# Nanobody design against a DDE domain-containing protein

The target was a DDE domain-containing protein from unclassified Candidatus Bathyarchaeota.

Target sequence (possibly a single domain): MPCSHEAVRLWVKKLGQVTVNVEAKHRRMVAVDETKVKADEWCYVWAAMDVDTREPLAVWVSWQRNILHAEAFLRRVLETCTNKPVILVDEGPWYPEALQALGLGWVHRTFGERNRVERWFRP

Starting nanobody (numbered sequentially along the chain): QVQLVESGGGLVQAGGSLRLSCTASGRTSSIYSMAWFRQAPGKEREFLATVHWGTGRTYYMDSVKGRFTISRDKGKNTVYLQMDSLKPEDTAVYYCTALVWDYPYNTYWGQGTQVTVSS

Folding the sequences together gives this model.
Amino acid sequence: MPCSHEAVRLWVKKLGQVTVNVEAKHRRMVAVDETKVKADEWCYVWAAMDVDTREPLAVWVSWQRNILHAEAFLRRVLETCTNKPVILVDEGPWYPEALQALGLGWVHRTFGERNRVERWFRP
Amino acid sequence: QVQLVESGGGLVQAGGSLRLSCTASGRTSSIYSMAWFRQAPGKEREFLATVHWGTGRTYYMDSVKGRFTISRDKGKNTVYLQMDSLKPEDTAVYYCTALVWDYPYNTYWGQGTQVTVSS
Repeated sequence: MPCSHEAVRLWVKKLGQVTVNVEAKHRRMVAVDETKVKADEWCYVWAAMDVDTREPLAVWVSWQRNILHAEAFLRRVLETCTNKPVILVDEGPWYPEALQALGLGWVHRTFGERNRVERWFRP
Repeated sequence: QVQLVESGGGLVQAGGSLRLSCTASGRTSSIYSMAWFRQAPGKEREFLATVHWGTGRTYYMDSVKGRFTISRDKGKNTVYLQMDSLKPEDTAVYYCTALVWDYPYNTYWGQGTQVTVSS
């Protein structure tokens, strides 16, 4: 059953438009996160941001949170980088194996950090 | 809907080789990638390798790099896992998975095929 709620579709499209022409460049640290979004049904929106420039880099939408979605999403992030940045993540169990598969280093987000993706989607 | 059927499992001696196949059927035009997992008795599922469907680019976990090779045949909607230099600790049920754009992205799983590596 597709996640077809029009509001979710529109802001995913808007974020995709912002990220479609992102220039690949050296990036020190990239924050990634995912948040649960209600449309007709619940789904997950994954997003990435360059910590230094605040530039949104990539978006991914999925029915699950698992290593396959994480790996695919992180590959989209790497397309915006000329190097392998350090990835700033939460404690999701899907991240360590996906990061290892792509040869990426990571640090865990501390409580209260302002780079959380859910804050990007608040009205 | 996408259905995945694995084949090629069986009993093999340590040091031997085995080739697994997994064929996708149904709404297969939007496959993004396919992958292999395994689950040994009493353990959690372990991700092994993935192949991007469009480019054929592959990624491997360190535990199998150099011994296992993932490949795909787009014309047959089939992914393969060539397993060489098998060890008893490779004994597990092997699962095929597909990452598919199904409004939004979704994962599909096969029912698994048993691989048993004897000493």

All structures and binding effects described here were predicted by computation, and none was measured experimentally.

## 1. Arg57→Phe + Pro104→Thr

Arg57→Phe + Pro104→Thr was predicted to be strongly deleterious, and the starting design remained the parent. Arg57 in CDR2 had sat near the target's like-charged Arg75, while Pro104 in CDR3 had packed against target Val61, Ser62 and Trp63. The variant could not be placed reliably on the target. Losing proline's rigidity may have loosened CDR3, although either mutation could have been responsible.

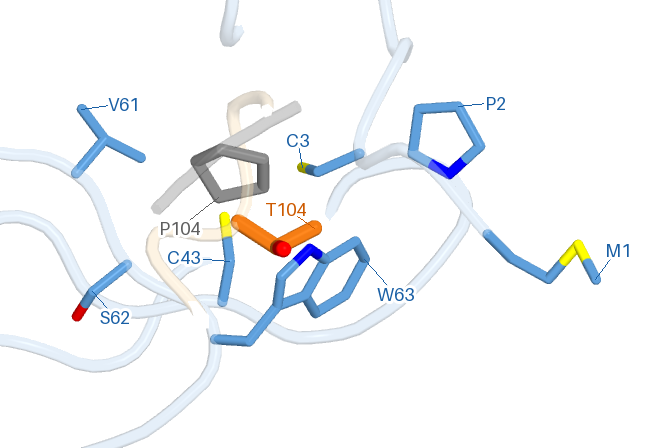
Pro104→Thr overlaid on the parent's pose near target Val61, Ser62 and Trp63, with the old side chain gray, the new one orange and target residues blue. Dashes in these pictures mark polar contacts in a single prediction; the text follows the consensus of the predictions, so the two can differ.

## 2. Thr107→Asp

Thr107→Asp was predicted to be beneficial and was carried forward. In CDR3, threonine had hydrogen-bonded to target Gln64 and Asn66 and packed against Leu68 and His69. Aspartate kept the backbone bond to Gln64 and the bond to Asn66, and added one to His69. A short carboxylate probably suited this cluster of hydrogen-bond donors.

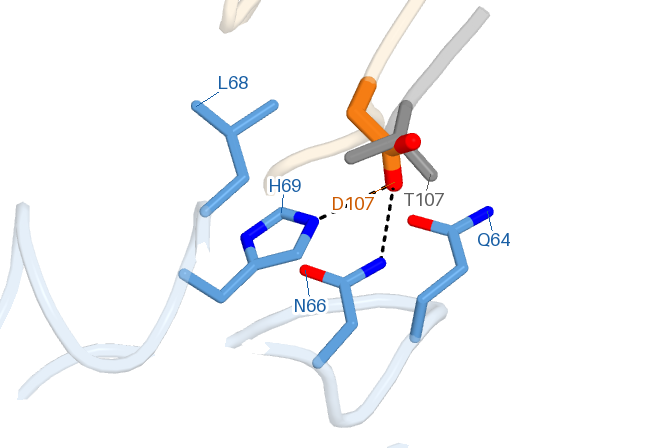
Thr107→Asp with target Gln64, Asn66, Leu68 and His69.

## 3. Pro104→Ser + Asn106→Thr

A strongly deleterious effect was predicted for Pro104→Ser + Asn106→Thr, so the parent stayed. Both original CDR3 residues had rested against target Trp63, and Asn106 had also hydrogen-bonded to target Gln64. No dependable binding mode emerged. This second setback involving Pro104 suggested that its ring mattered, but the loss of Asn106 could also have explained it.

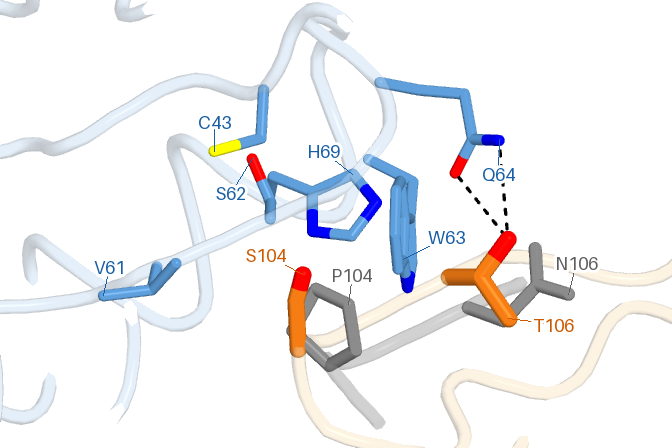
Pro104→Ser + Asn106→Thr with target Val61, Ser62, Trp63 and Gln64.

## 4. Ser33→Leu

Ser33→Leu was predicted to be neutral and was not kept. The CDR1 serine had only grazed target Arg75, whereas leucine reached Leu68 and Ala72 on the same helix. Binder Tyr32 and Thr50 also gained hydrogen bonds, to target Arg76 and Glu71 respectively. The contacts did not explain why these additions brought no benefit.

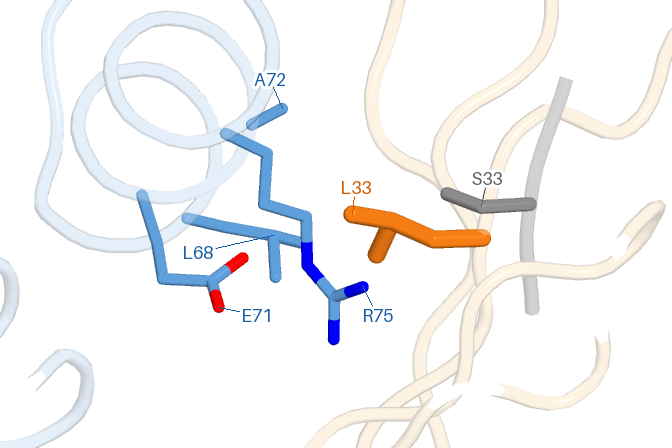
Ser33→Leu with target Leu68, Glu71, Ala72 and Arg75.

## 5. Thr50→Val + Tyr103→Leu

The pair Thr50→Val + Tyr103→Leu was predicted to be deleterious and was dropped. In CDR2, Thr50 had lightly brushed target Glu71 and Arg75, and valine packed against Glu71. In CDR3, Leu103 kept tyrosine's backbone bond to target Trp63 and also reached His5 and Arg9. Placing nonpolar side chains against charged ones may have been costly, but the two effects could not be separated.

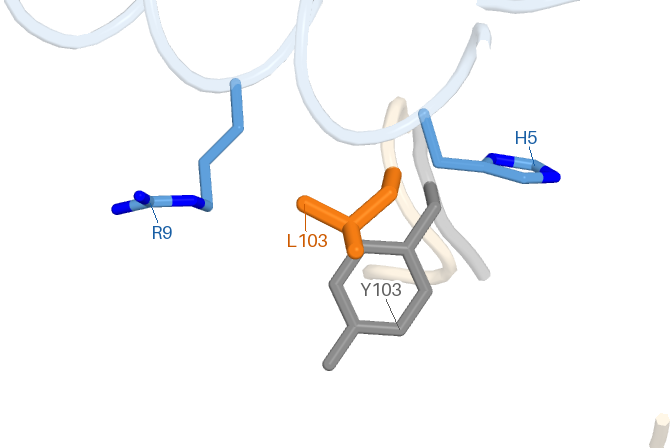
Tyr103→Leu with target His5 and Arg9.

## 6. Asp102→Glu + Tyr105→Lys

Asp102→Glu + Tyr105→Lys was predicted to be severely deleterious, leaving the parent unchanged. The backbone of Asp102 had bonded to target Trp63. Tyr105, also in CDR3, had packed against target Trp60 and Ser62 and paired its backbone with Val61 and Trp63. The variant's placement was uncertain. Lysine's charge near target Arg76 may have disturbed this pairing, though a role for the longer glutamate could not be excluded.

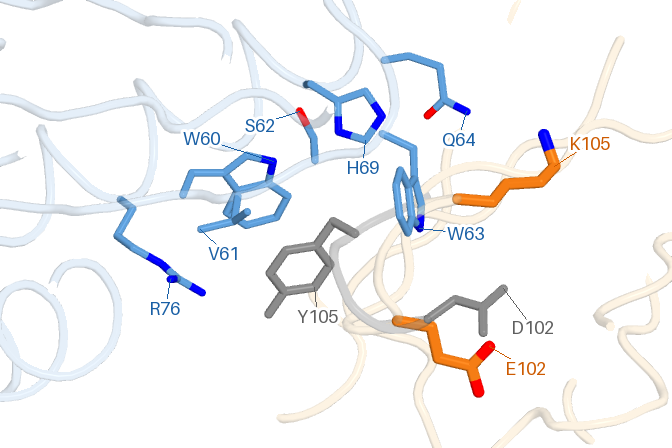
Asp102→Glu + Tyr105→Lys overlaid on the parent's pose near target Trp60, Val61, Trp63 and Arg76.

## 7. His52→Glu

The prediction for His52→Glu was beneficial, and this variant became the parent. The CDR2 histidine had made only marginal contact with target Arg75, while glutamate packed against it and formed a salt bridge. Charge complementarity was the likely source of the gain, although CDR3 contacts also shifted.

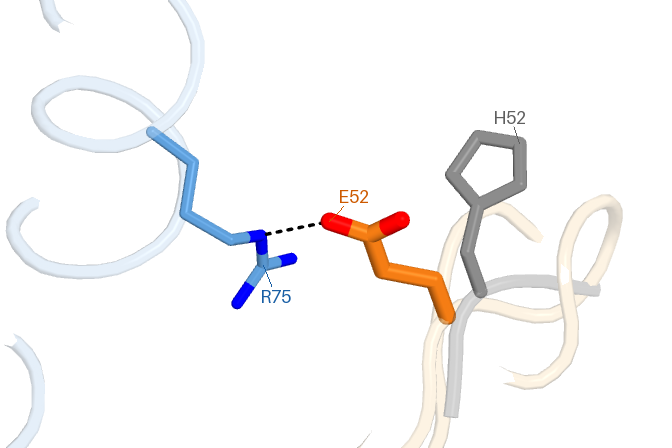
His52→Glu with target Arg75.

## 8. Leu99→Lys

Leu99→Lys was predicted to be highly deleterious and was discarded. This CDR3 leucine had packed against target Leu68 and His69, close to Trp60. With lysine, no convincing complex was modelled, probably because this largely nonpolar patch could not compensate for burying a charge.

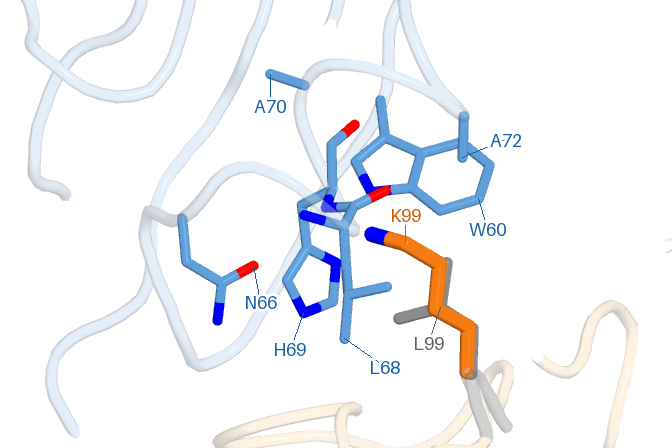
Leu99→Lys overlaid on the parent's pose near target Trp60, Leu68, His69 and Ala72.

## 9. Tyr59→Ser + Tyr105→Ser

Together, Tyr59→Ser + Tyr105→Ser were predicted to be beneficial, and both entered the parent. In CDR2, Tyr59 had leaned on target Arg75 and Leu102, whereas serine hydrogen-bonded to Glu71 and touched Ala101. In CDR3, Ser105 lost tyrosine's bond to target Arg76 but kept the backbone pairing with Val61 and Trp63 and added a bond to the Val61 backbone. Smaller polar residues may have allowed a closer fit, though neither mutation was tested alone.

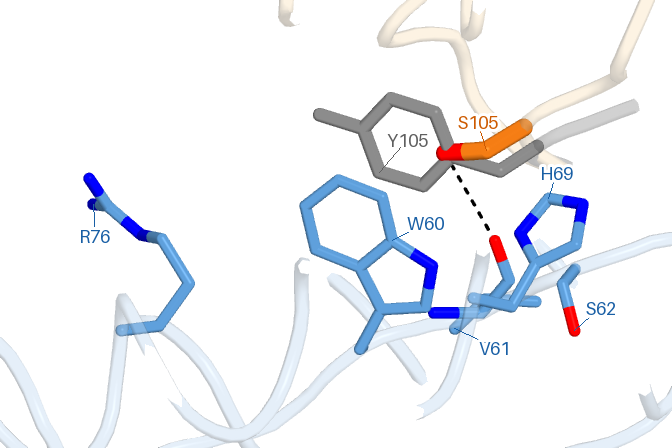
Tyr105→Ser with target Trp60, Val61, Ser62 and Arg76.

## 10. Ala35→Phe

Ala35→Phe was predicted to be deleterious and was not retained. Alanine, at the end of CDR1, had scarcely reached target Leu68. Phenylalanine packed against Leu68 and Glu71, but binder Ser59 lost its bond to Glu71, and binder Thr97 and Tyr32 lost their packing on target Leu68 and Arg76 respectively. The ring seemed to gain contacts by displacing others.

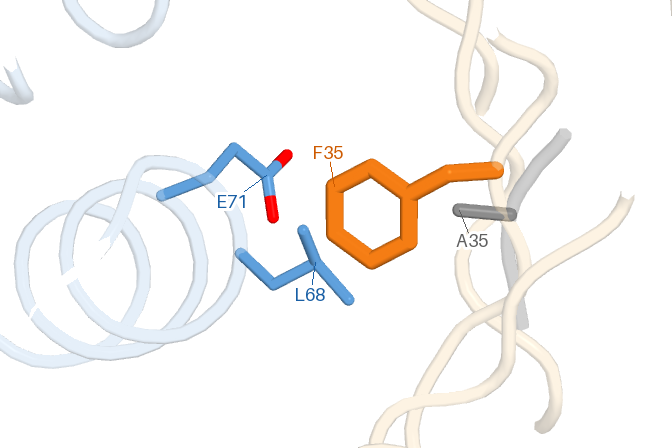
Ala35→Phe with target Leu68 and Glu71.

## 11. Thr50→Tyr

A deleterious effect was predicted for Thr50→Tyr, and threonine stayed. In this parent, Thr50 hydrogen-bonded to target Glu71 and Arg75. Tyrosine packed against both but bonded to neither, and binder Glu52 lost its packing on Arg75. Like the earlier valine variant, this suggested a preference for a small side chain with a hydroxyl here.

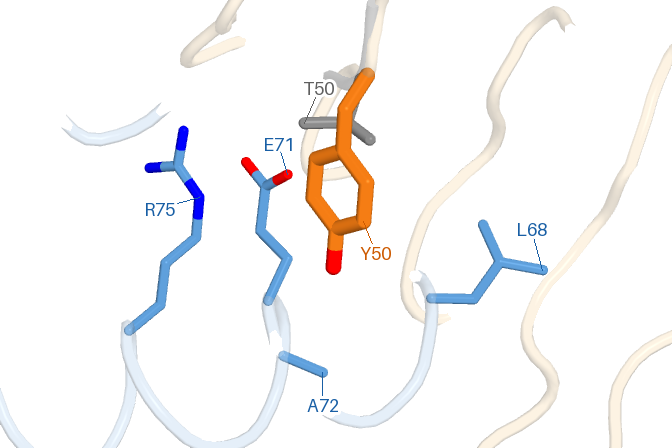
Thr50→Tyr with target Glu71 and Arg75.

## 12. Asp107→Tyr

Asp107→Tyr was predicted to be strongly deleterious, so aspartate was kept. Tyrosine packed against target Gln64, Asn66 and Leu68 but gave up aspartate's hydrogen bond to His69. Elsewhere, binder Asp62 lost its bond to target Gln100, and binder Trp101 its contact with target Arg76. The bulky ring probably shifted the nanobody at a site better suited to short polar groups.

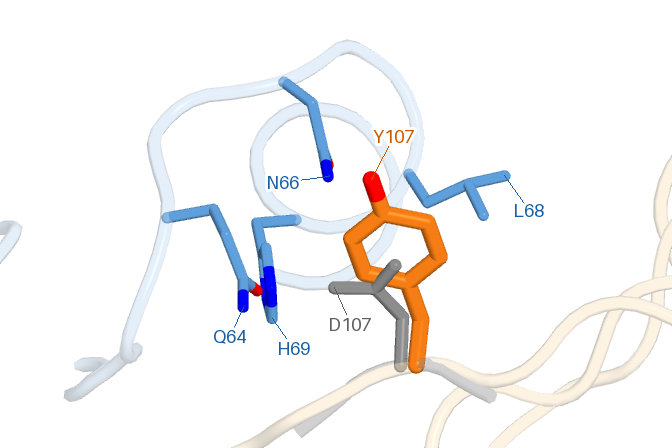
Asp107→Tyr with target Gln64, Asn66, Leu68 and His69.

## 13. Ser33→Leu + Arg57→Thr

Ser33→Leu + Arg57→Thr was predicted to be beneficial and gave the next parent. Ser33 had lacked a stable target contact, while leucine packed against target Ala72 and Arg75. Position 57 stayed at the fringe of Arg75, but threonine removed a potentially repulsive positive charge. Leucine alone had been neutral in an earlier parent, so the gain could have come from threonine, from the combination, or from leucine's altered surroundings.

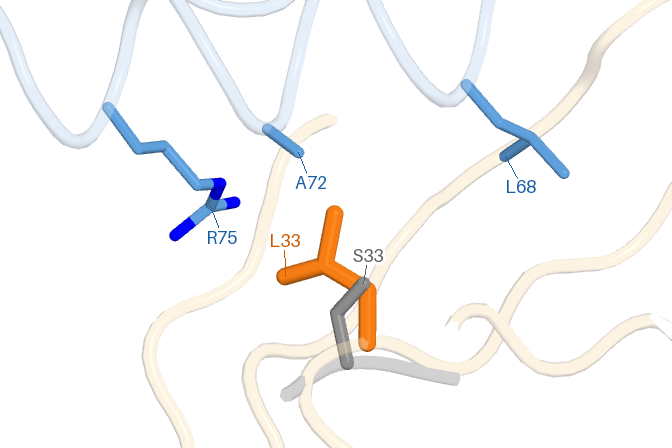
Ser33→Leu with target Leu68, Ala72 and Arg75.

## 14. Leu33→Ser + Ser59→Tyr

The double reversion Leu33→Ser + Ser59→Tyr was predicted to be strongly deleterious and was set aside. Serine at position 33 gave up leucine's packing on target Ala72 and Arg75. Tyr59 lay against target Arg75, Ala101 and Leu102, but the hydrogen bonds to target Glu71 from both Ser59 and Thr50 disappeared. Lost packing and lost polar contacts may both have contributed.

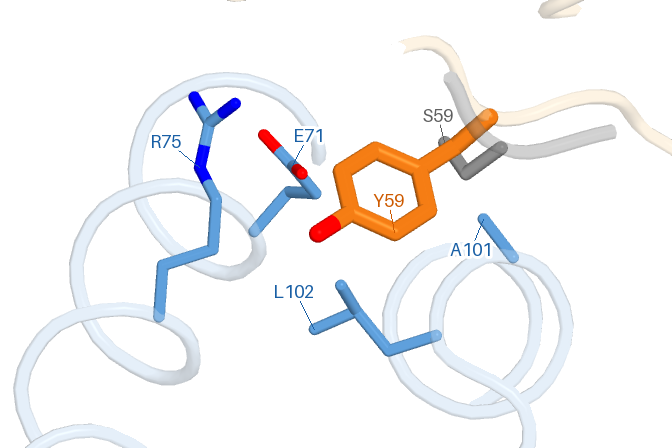
Ser59→Tyr with target Glu71, Arg75, Ala101 and Leu102.

## 15. Tyr32→Phe + Leu99→Ile

Tyr32→Phe + Leu99→Ile was predicted to be neutral, and the parent stood. In CDR1, Phe32 preserved tyrosine's packing on target Trp60, Ala72 and Arg76 but lacked its hydrogen bond to Arg76. Ile99 kept leucine's contacts with target Trp60, Leu68 and His69 but not Ala72. Nonpolar packing appeared to matter more here than the hydroxyl or the exact branching.

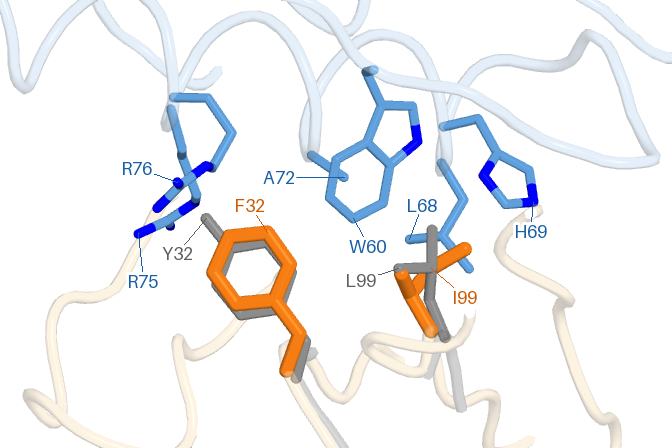
Tyr32→Phe + Leu99→Ile with target Trp60, Leu68, His69, Ala72 and Arg76.

## What the predictions favored

The best design came from trial 13 and carried Ser33→Leu + His52→Glu + Arg57→Thr + Tyr59→Ser + Tyr105→Ser + Thr107→Asp. Its interface was modelled with confidence, and its predicted binding was far better than that of the starting design.

Final sequence: QVQLVESGGGLVQAGGSLRLSCTASGRTSSIYLMAWFRQAPGKEREFLATVEWGTGTTSYMDSVKGRFTISRDKGKNTVYLQMDSLKPEDTAVYYCTALVWDYPSNDYWGQGTQVTVSS

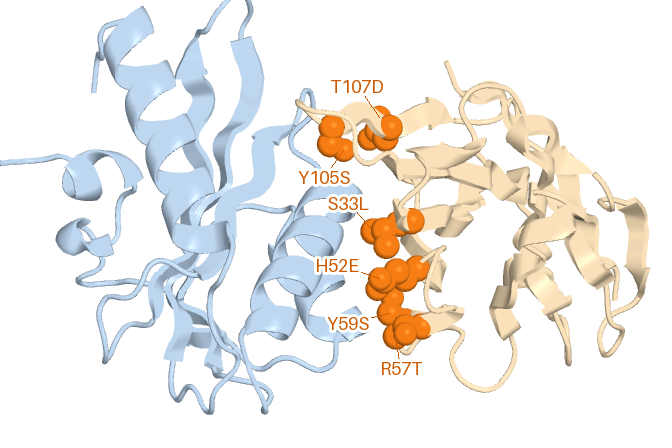
The final complex, with the target pale blue, the nanobody pale orange and side chains that differ from the start as orange spheres.

Along the target's Trp60–Asn66 strand and loop, the predictions favored a CDR3 that paired backbone to backbone with Val61 and Trp63 through position 105, where serine sufficed. Binder Pro104 and Asn106 packed against target Trp63, and a short acidic residue at 107 suited target Gln64, Asn66 and His69. The patch formed by target Trp60, Leu68 and Ala72 called for an aromatic ring at binder position 32 and a branched nonpolar residue at 99, with Leu33 adding packing beside them.

At target Glu71 and Arg75, the preferred partners were the small hydroxyl-bearing Thr50 and Ser59 and the acidic Glu52, with an uncharged Thr57 nearby. Framework residues Phe47, Met61 and Asp62 completed the interface against target Ile67, Glu97, Gln100 and Ala101.

The predictions argued against lysine at binder position 99 and large rings at 35, 50 or 107, even where the rings added packing. Replacing Pro104, or placing lysine at 105 or tyrosine at 59, also looked unfavorable, although that evidence came only from paired mutations.